# Mutations in a minibinder designed against a cyanobacterial ADP-ribose pyrophosphatase

## The starting design

The starting design is a 93-residue minibinder that sets its first three β-strands against an ADP-ribose pyrophosphatase from Cyanophyceae. All structures and binding effects described here are computed, and none is measured.

Target sequence: MDVPHFTETGRVNPKTAADRMPDVYYAIALDYLVFTCVDLVLLHNNQILLARRNRYPRKTWWVIGGRMVAGEAPLETAQRKAAEEAGLANLDQDRFQFIGVYSTSFAFREQEPICNGSHSVNLTYQVRLTEHEKQSVVLTSSEYESDYQWVDLEHVIHRINPDDSLDQALVAIVHDIKRWG

Starting binder sequence: SNRAVFGTIDEDGNKFAVALEFDEDEDTWVLKIAFIYPNGKVTSGEADYDKDDNDDGTKTYTLTDEESGFAIIVTADLDPDNPSAELEPVKLN

In silico complex, binder last:
Amino acid sequence: MDVPHFTETGRVNPKTAADRMPDVYYAIALDYLVFTCVDLVLLHNNQILLARRNRYPRKTWWVIGGRMVAGEAPLETAQRKAAEEAGLANLDQDRFQFIGVYSTSFAFREQEPICNGSHSVNLTYQVRLTEHEKQSVVLTSSEYESDYQWVDLEHVIHRINPDDSLDQALVAIVHDIKRWG
Amino acid sequence: SNRAVFGTIDEDGNKFAVALEFDEDEDTWVLKIAFIYPNGKVTSGEADYDKDDNDDGTKTYTLTDEESGFAIIVTADLDPDNPSAELEPVKLN
């Protein structure tokens, strides 16, 4: 199963992921729009990579990923985030298996007004890594606390608070990995 | 980023948040912005606060906003590499 991407002939938008939206416009967009994100579950030998995020909207144990940029196909976002967040620059699009779509409304965000929060819909993929690829992973410190861990799928529940709504999203992802994977 | 944001929600669903900003002149993190969001309204930047230095190197800020009916006690660790803040909301009479 995949998320097909279509481009109408004649579409032009010169903005790319490198063109940062000014914060005042981003905050307005967060008030009015539901953002589409791509999340990546890096998998090796029944273990997934979890990191403690250090920035809103999600300051929990989580997978890597981020916002789609206008004009990117979902798999292009997946490739970009794998490179940007994990140092995995050479993954072909056929390496990504679609797992599911998850919608989350967040209580807080980094942009003023902070307590307006935000809302995203996350297209979630998994990638089965080789041992070499696993050993090559380098997470950026700007998004994560200093540590990350490879966690058995069966033990994820021990890392989280099952009454926390954000942690329940991770449980849902793990359930879908076990069902489809 | 030169900004670190911390929030909490009380039992009634009221939201409270603060931002620490890195001050180049003081070469440290300082509390620059506080928000108190009782009843779903946004109150920005205008809360009065007192500041105390604690024996363990943290700082305690008391931010009082009579308009919202709340105060926030903020205990901040201004570690240059890993700033943090804990917020304790207090309802005013």

The target site comprises loop residues around Y56 and K59, a loop running from A107 to P113, and the helical residues I114, C115 and N116. On binder strand 1, R3 forms a salt bridge with target E112, and I9 rests against target F108. Between them, V5 contacts target Y56, E110 and I114, while V5 and G7 make backbone hydrogen bonds to target K59 and Y56, respectively.

On strand 2, K15 lies along target A107, F108 and C115, hydrogen bonding to the backbone of A107 and C115, and A17 meets target I114. On strand 3, F35 covers target E112 and I114, and Y37 contacts target C115. Binder loop residue V42 touches target P113. All mutations below are in the binder.

## V5→K/T8→R/K15→R

The prediction for V5→K/T8→R/K15→R is much weaker binding than the starting design, with no reliable placement on the target. T8 only grazes target F108, but V5 and K15 are closely engaged. Replacing valine with a long, charged lysine beside target Y56 and I114 may spoil a nonpolar contact, although its effect cannot be separated from the other mutations.

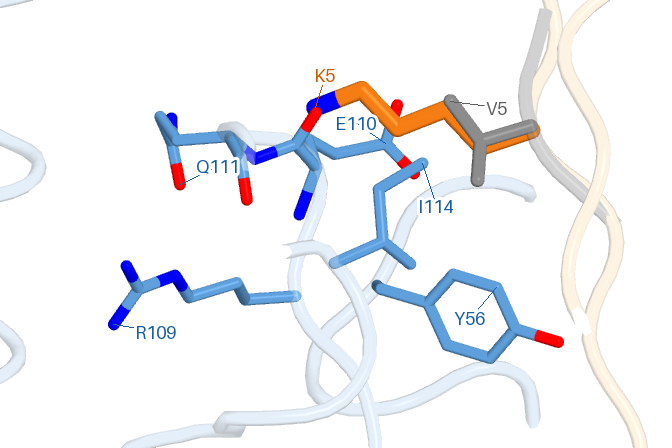
V5→K, overlaid on the earlier pose near target Y56, E110 and I114, with the old side chain gray, the new one orange and target residues blue. These views use one predicted model apiece and draw its polar contacts as dashes; the discussion ignores those that don't recur across predictions.

## F6→L/G7→M/K15→R

F6→L/G7→M/K15→R yields a binder predicted to grip the target far less firmly than the best design so far. Its position is uncertain, so the new contacts are unknown. F6 is peripheral, whereas G7 brings the binder backbone within hydrogen-bonding distance of target Y56. A methionine side chain could obstruct that approach.

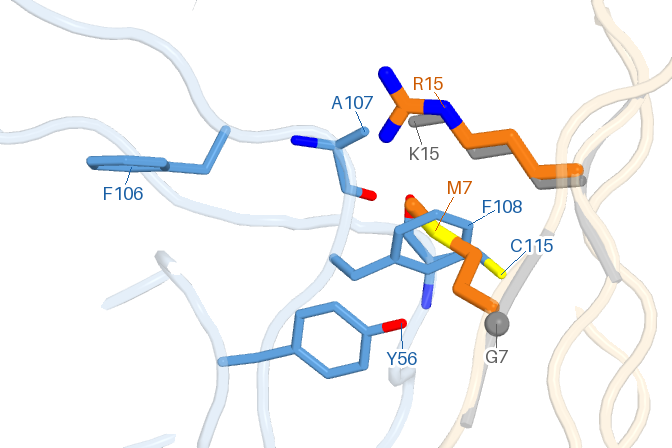
K15→R and G7→M, overlaid on the earlier pose near target Y56, A107, F108 and C115.

## G7→L/F16→Y

Relative to the best design so far, G7→L/F16→Y makes the predicted interaction much weaker and leaves the binding mode unresolved. F16 merely brushes target F108 and C115, and tyrosine adds only a hydroxyl. Leucine in place of the glycine beside target Y56 is the more drastic change and the likelier cause.

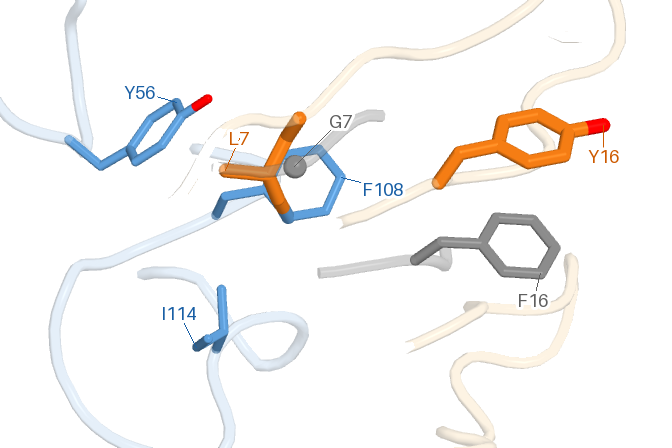
G7→L and F16→Y with target Y56, F108 and I114.

## F6→Q/I33→K

With F6→Q/I33→K, the binder is expected to bind far less readily, and no dependable complex emerges. The original contacts do not explain this, since F6 only skims target Y56 and K59, and I33 only skims target E112. Both mutations replace hydrophobic strand residues with polar ones, which might unsettle the binder's own sheet.

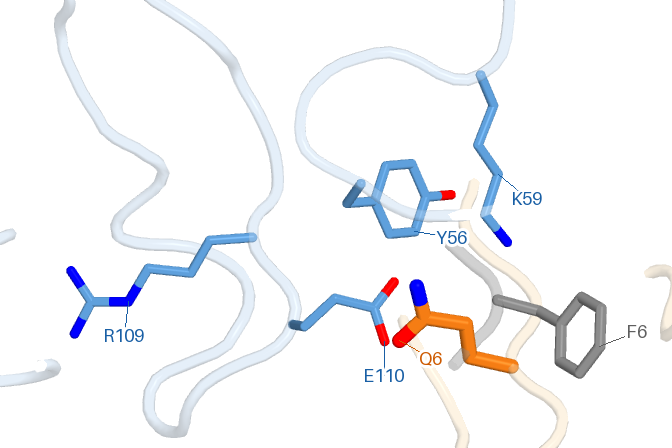
F6→Q, overlaid on the earlier pose near target Y56, K59, R109 and E110.

## R3→K/G7→L

Carrying R3→K/G7→L, the binder is severely impaired in predicted binding and cannot be positioned with confidence. Lysine keeps the charge that R3 offers target E112, but has less reach and lacks arginine's paired hydrogen-bond donors. G7→L again adds bulk beside target Y56, and either mutation could contribute.

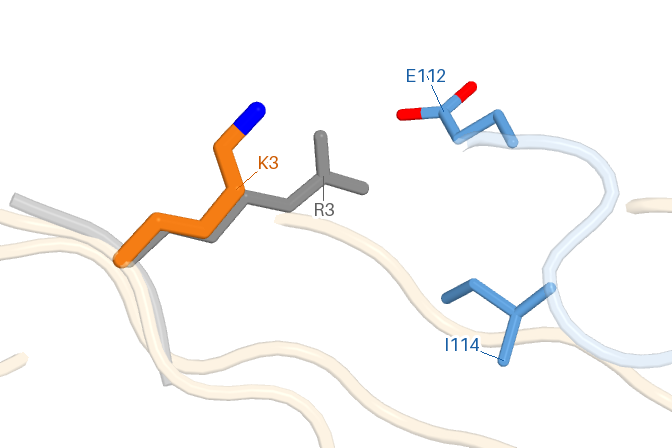
R3→K, overlaid on the earlier pose near target E112 and I114.

## I9→H/F16→L/I33→L

For I9→H/F16→L/I33→L, computed binding is weaker than for the best design so far, and the pose is uncertain. I9 gives target F108 a nonpolar partner, a role the more polar histidine may fill poorly. F16 and I33 have only marginal contacts with the target. None of the mutations tried to this point is retained.

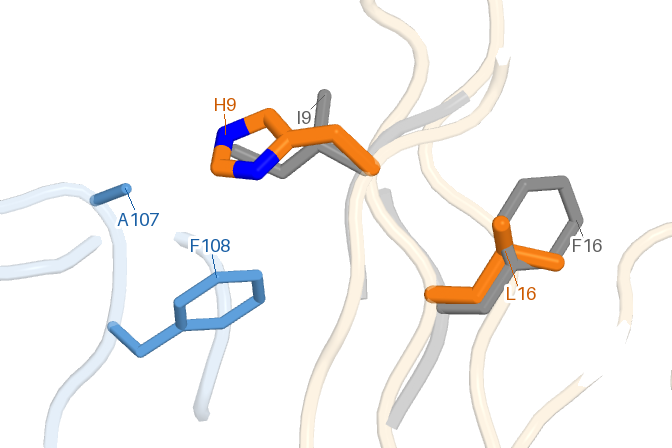
I9→H and F16→L with target A107 and F108.

## F35→E/Y37→R

The call for F35→E/Y37→R is much better predicted binding, making this the best design so far. Where F35 lay over target E112 and I114, E35 contacts P113 and I114 and hydrogen bonds to the backbone of I114 and C115. R37 keeps the tyrosine's contact with target C115 and adds a hydrogen bond to N116.

Backbone NH groups at the start of a helix often lack partners, and a carboxylate suits them well. Such capping may outweigh the proximity of E35 to the similarly charged target E112. The two mutations share the credit, and both are carried forward.

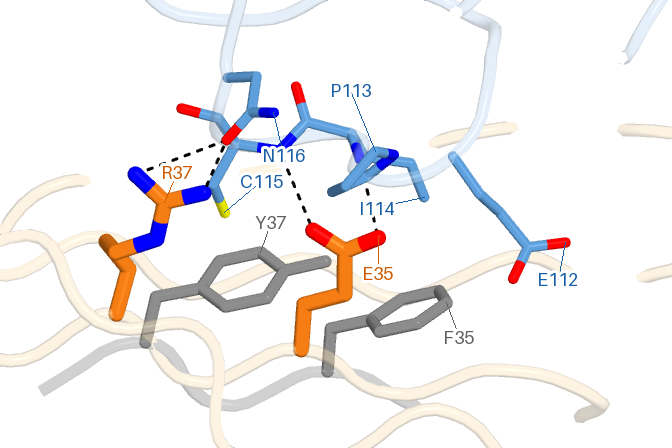
F35→E and Y37→R with target E112, P113, I114, C115 and N116.

## S1→Y/G7→N/E35→H

S1→Y/G7→N/E35→H gives a binder modelled to hold the target far less firmly than the best design so far, with no trustworthy pose. S1 makes only glancing contact with target R55. Asparagine may crowd the approach to target Y56, and histidine removes the carboxylate that binds the backbone of target I114 and C115.

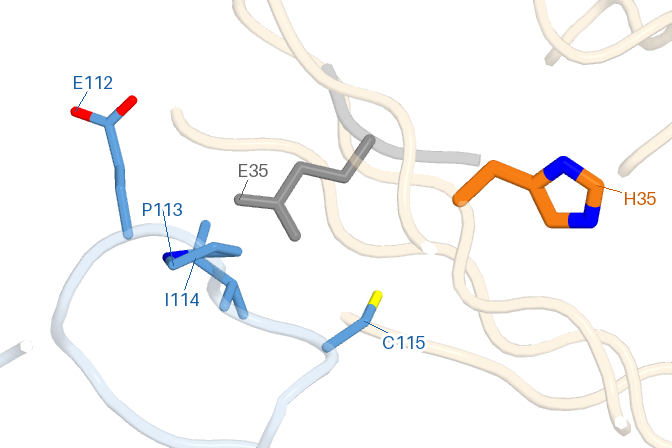
E35→H, overlaid on the earlier pose near target E112, P113, I114 and C115.

## R3→Y/K15→I/A17→M

Against the best design so far, R3→Y/K15→I/A17→M greatly weakens the predicted interaction, leaving its geometry undefined. Tyrosine cannot form the salt bridge with target E112, and an isoleucine side chain cannot hydrogen bond to target A107 and C115. Methionine may also overfill the space where A17 meets target F108 and I114.

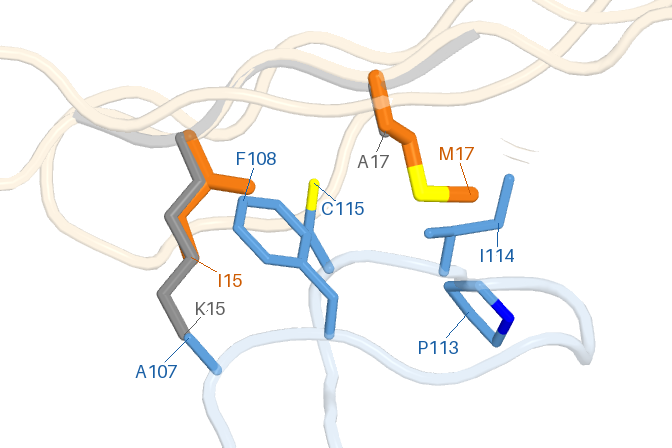
K15→I and A17→M, overlaid on the earlier pose near target A107, F108, I114 and C115.

## I33→H/R37→K/V42→I

With I33→H/R37→K/V42→I, the binder is expected to bind more readily, and it becomes the best design so far. H33 lies against target E112 as I33 did, and K37 preserves both the contact with target C115 and the hydrogen bond to N116. V42 had only a slight contact with N116 in the preceding best design, and I42 has no persistent target contact.

Binder E35 is no longer close to the negative charge of target E112. Reduced repulsion may explain the gain, but it cannot be assigned to one mutation. All three are carried forward.

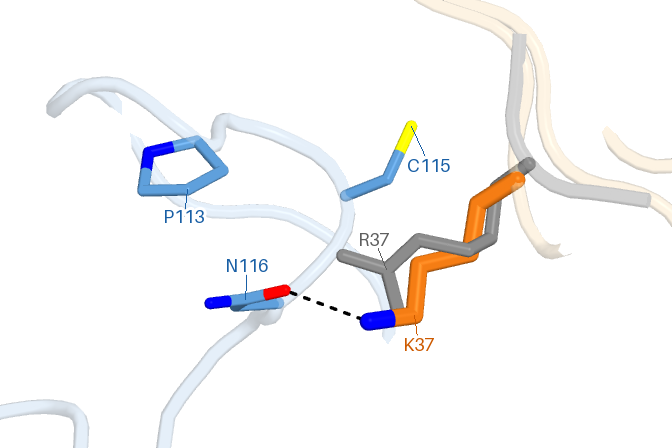
R37→K with target P113, C115 and N116.

## K15→R/E35→D/K41→Y

Carrying K15→R/E35→D/K41→Y, the binder is poorer in predicted binding than the best design so far. R15 reproduces the lysine's contacts, suggesting that K15→R alone does not account for the earlier uncertain poses. Loop position 41 makes no lasting target contact with either side chain. D35 retains the backbone hydrogen bonds, but its side-chain contact shifts from target I114 to C115, so the shorter residue may fit less well.

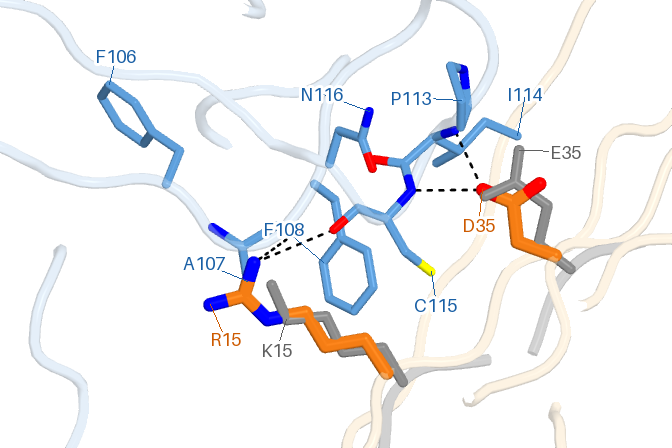
K15→R and E35→D with target A107, F108, P113, I114 and C115.

## G7→H/A19→Q/E35→A

Computed binding for G7→H/A19→Q/E35→A is far weaker, and the binder has no well-defined position. Alanine cannot supply the side-chain hydrogen bonds that E35 makes to the target helix, while histidine puts a ring at the close approach to target Y56. Glutamine also enlarges A19, which only grazes target I114. Their separate effects are unknown.

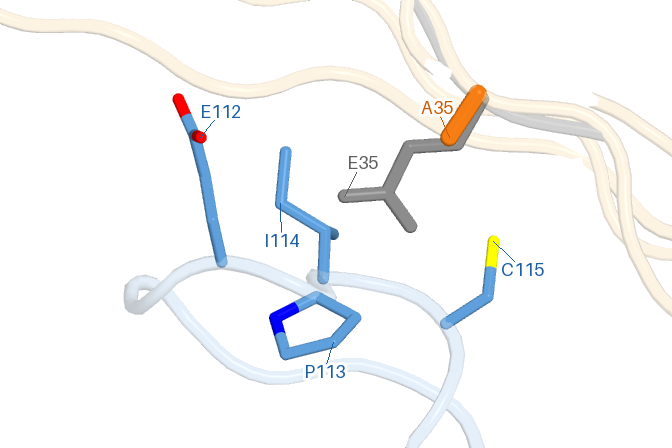
E35→A, overlaid on the earlier pose near target E112, P113, I114 and C115.

## F6→T/E35→D/K41→R

The verdict on F6→T/E35→D/K41→R is worse predicted binding. T6 still skims target Y56 but no longer K59, and R41 forms no stable target contact. D35 again exchanges contact with target I114 for C115. The hydrogen bonds from binder S1 to target R55 and from binder K37 to target N116, both present in the best design so far, also disappear. Aspartate has now accompanied two declines, which suggests that side-chain length matters here.

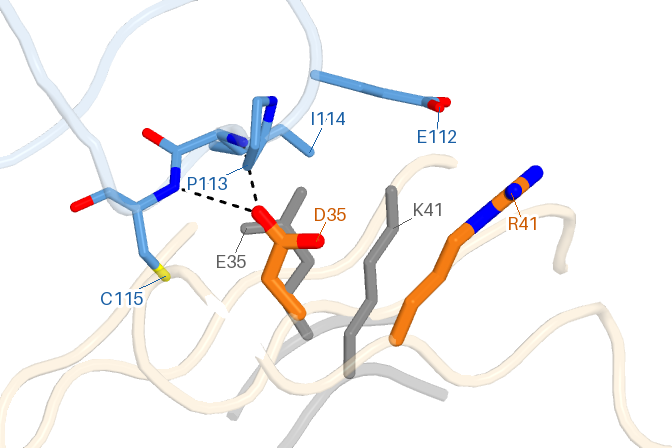
E35→D and K41→R with target E112, P113, I114 and C115.

## F16→Y/E35→Q/K37→R

F16→Y/E35→Q/K37→R produces a binder predicted to grip less firmly than the best design so far. Y16 remains as peripheral as F16. Q35 keeps the backbone hydrogen bonds, but it too trades contact with target I114 for C115, and a neutral amide should cap a helix less effectively than a carboxylate. R37 bonds to the backbone of target C115 instead of to N116. Arginine did reach N116 alongside E35, so its placement may depend on its neighbors.

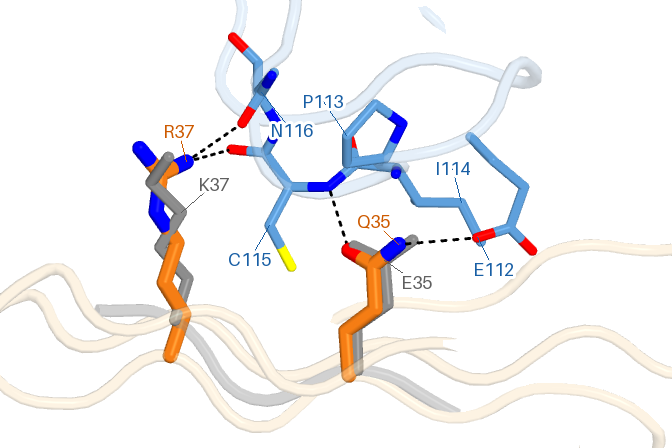
E35→Q and K37→R with target P113, I114, C115 and N116.

## S44→K/S84→E

Relative to the best design so far, S44→K/S84→E makes the predicted interaction neither appreciably stronger nor weaker, and the pair is not kept. Neither serine has a persistent target contact. K44, in a loop, just reaches target E112 without forming a salt bridge, and E84 on strand 7 stays out of the interface.

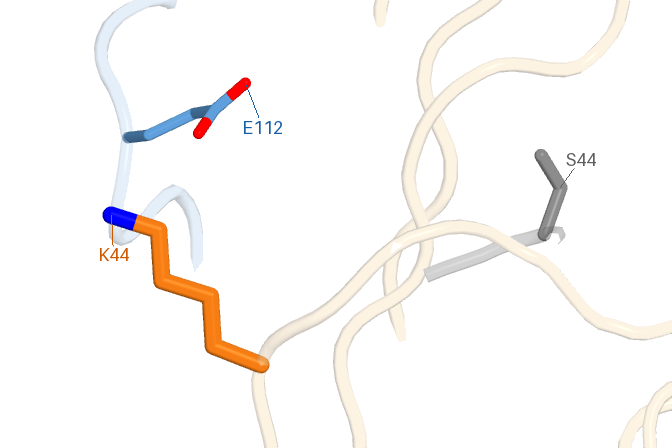
S44→K near target E112, with the old binder overlaid on the new pose.

## R3→T/T8→Q/K15→E

With R3→T/T8→Q/K15→E, the binder is expected to bind far less readily and lacks a credible pose. Threonine removes the positive partner of target E112. Glutamate reverses the charge at position 15 and cannot donate hydrogen bonds to the backbone carbonyls of target A107 and C115. These changes seem more consequential than that at the peripheral T8.

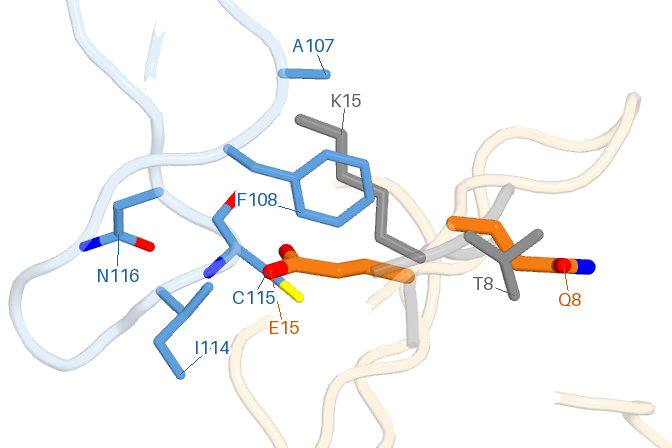
K15→E and T8→Q, overlaid on the earlier pose near target A107, F108 and C115.

## T8→V/N82→E

Carrying T8→V/N82→E, the binder is essentially unchanged in predicted binding, and the best design so far stands. Valine resembles threonine in shape and brushes target F108 just as lightly. Loop position 82 has no sustained target contact before or after mutation.

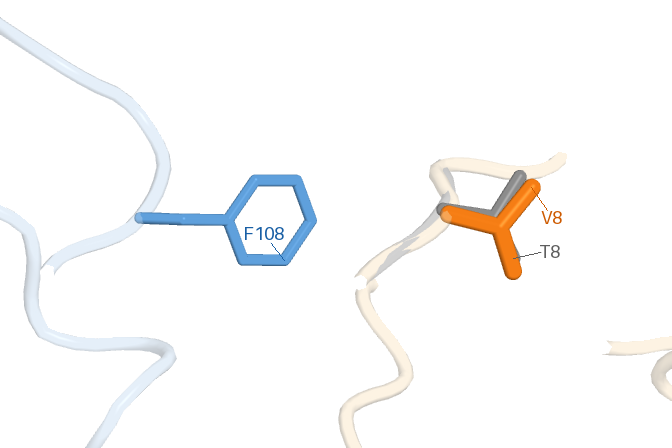
T8→V with target F108.

## The final design

The best design overall carries I33→H/F35→E/Y37→K/V42→I relative to the start. It is predicted to bind far better, with a confidently modelled interface.

Final binder sequence: SNRAVFGTIDEDGNKFAVALEFDEDEDTWVLKHAEIKPNGKITSGEADYDKDDNDDGTKTYTLTDEESGFAIIVTADLDPDNPSAELEPVKLN

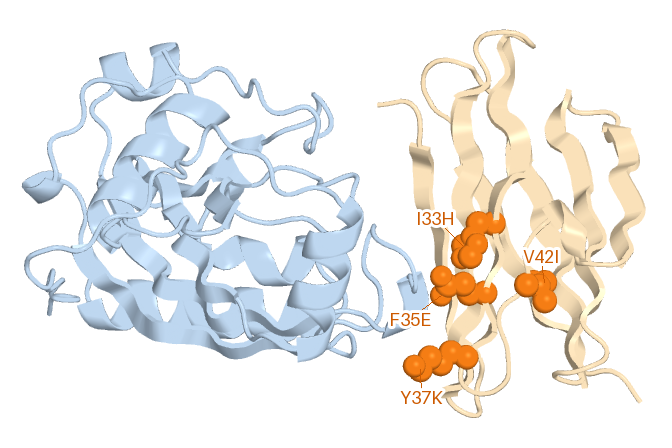
The final complex, with the target pale blue, the binder pale orange and side chains that differ from the start as orange spheres.

## What this target wants from a binder

At the target's I114–N116 helix, the predictions favor polar partners on strand 3 over the original aromatic pair. Glutamate at binder position 35 combines backbone hydrogen bonding with contact to target P113 and I114, and designs substituting aspartate or glutamine are predicted to bind less well. A long, basic residue at position 37, lysine in the best design, reaches target N116. Histidine fits at position 33 beside target E112.

Along strands 1 and 2, the predictions favor arginine at binder position 3 for target E112 and a positive hydrogen-bond donor at position 15 for target A107 and C115. They also favor nonpolar V5, I9 and a small A17 against the patch formed by target Y56, F108 and I114, with glycine at position 7 for the backbone approach to Y56.

The changes to avoid are adding a side chain at position 7, removing the positive charge at 3 or 15, and replacing E35. Every design with one of these is predicted to bind worse, although each was tested only alongside other mutations. The substitutions tried at peripheral positions 44, 82 and 84 offer no predicted gain.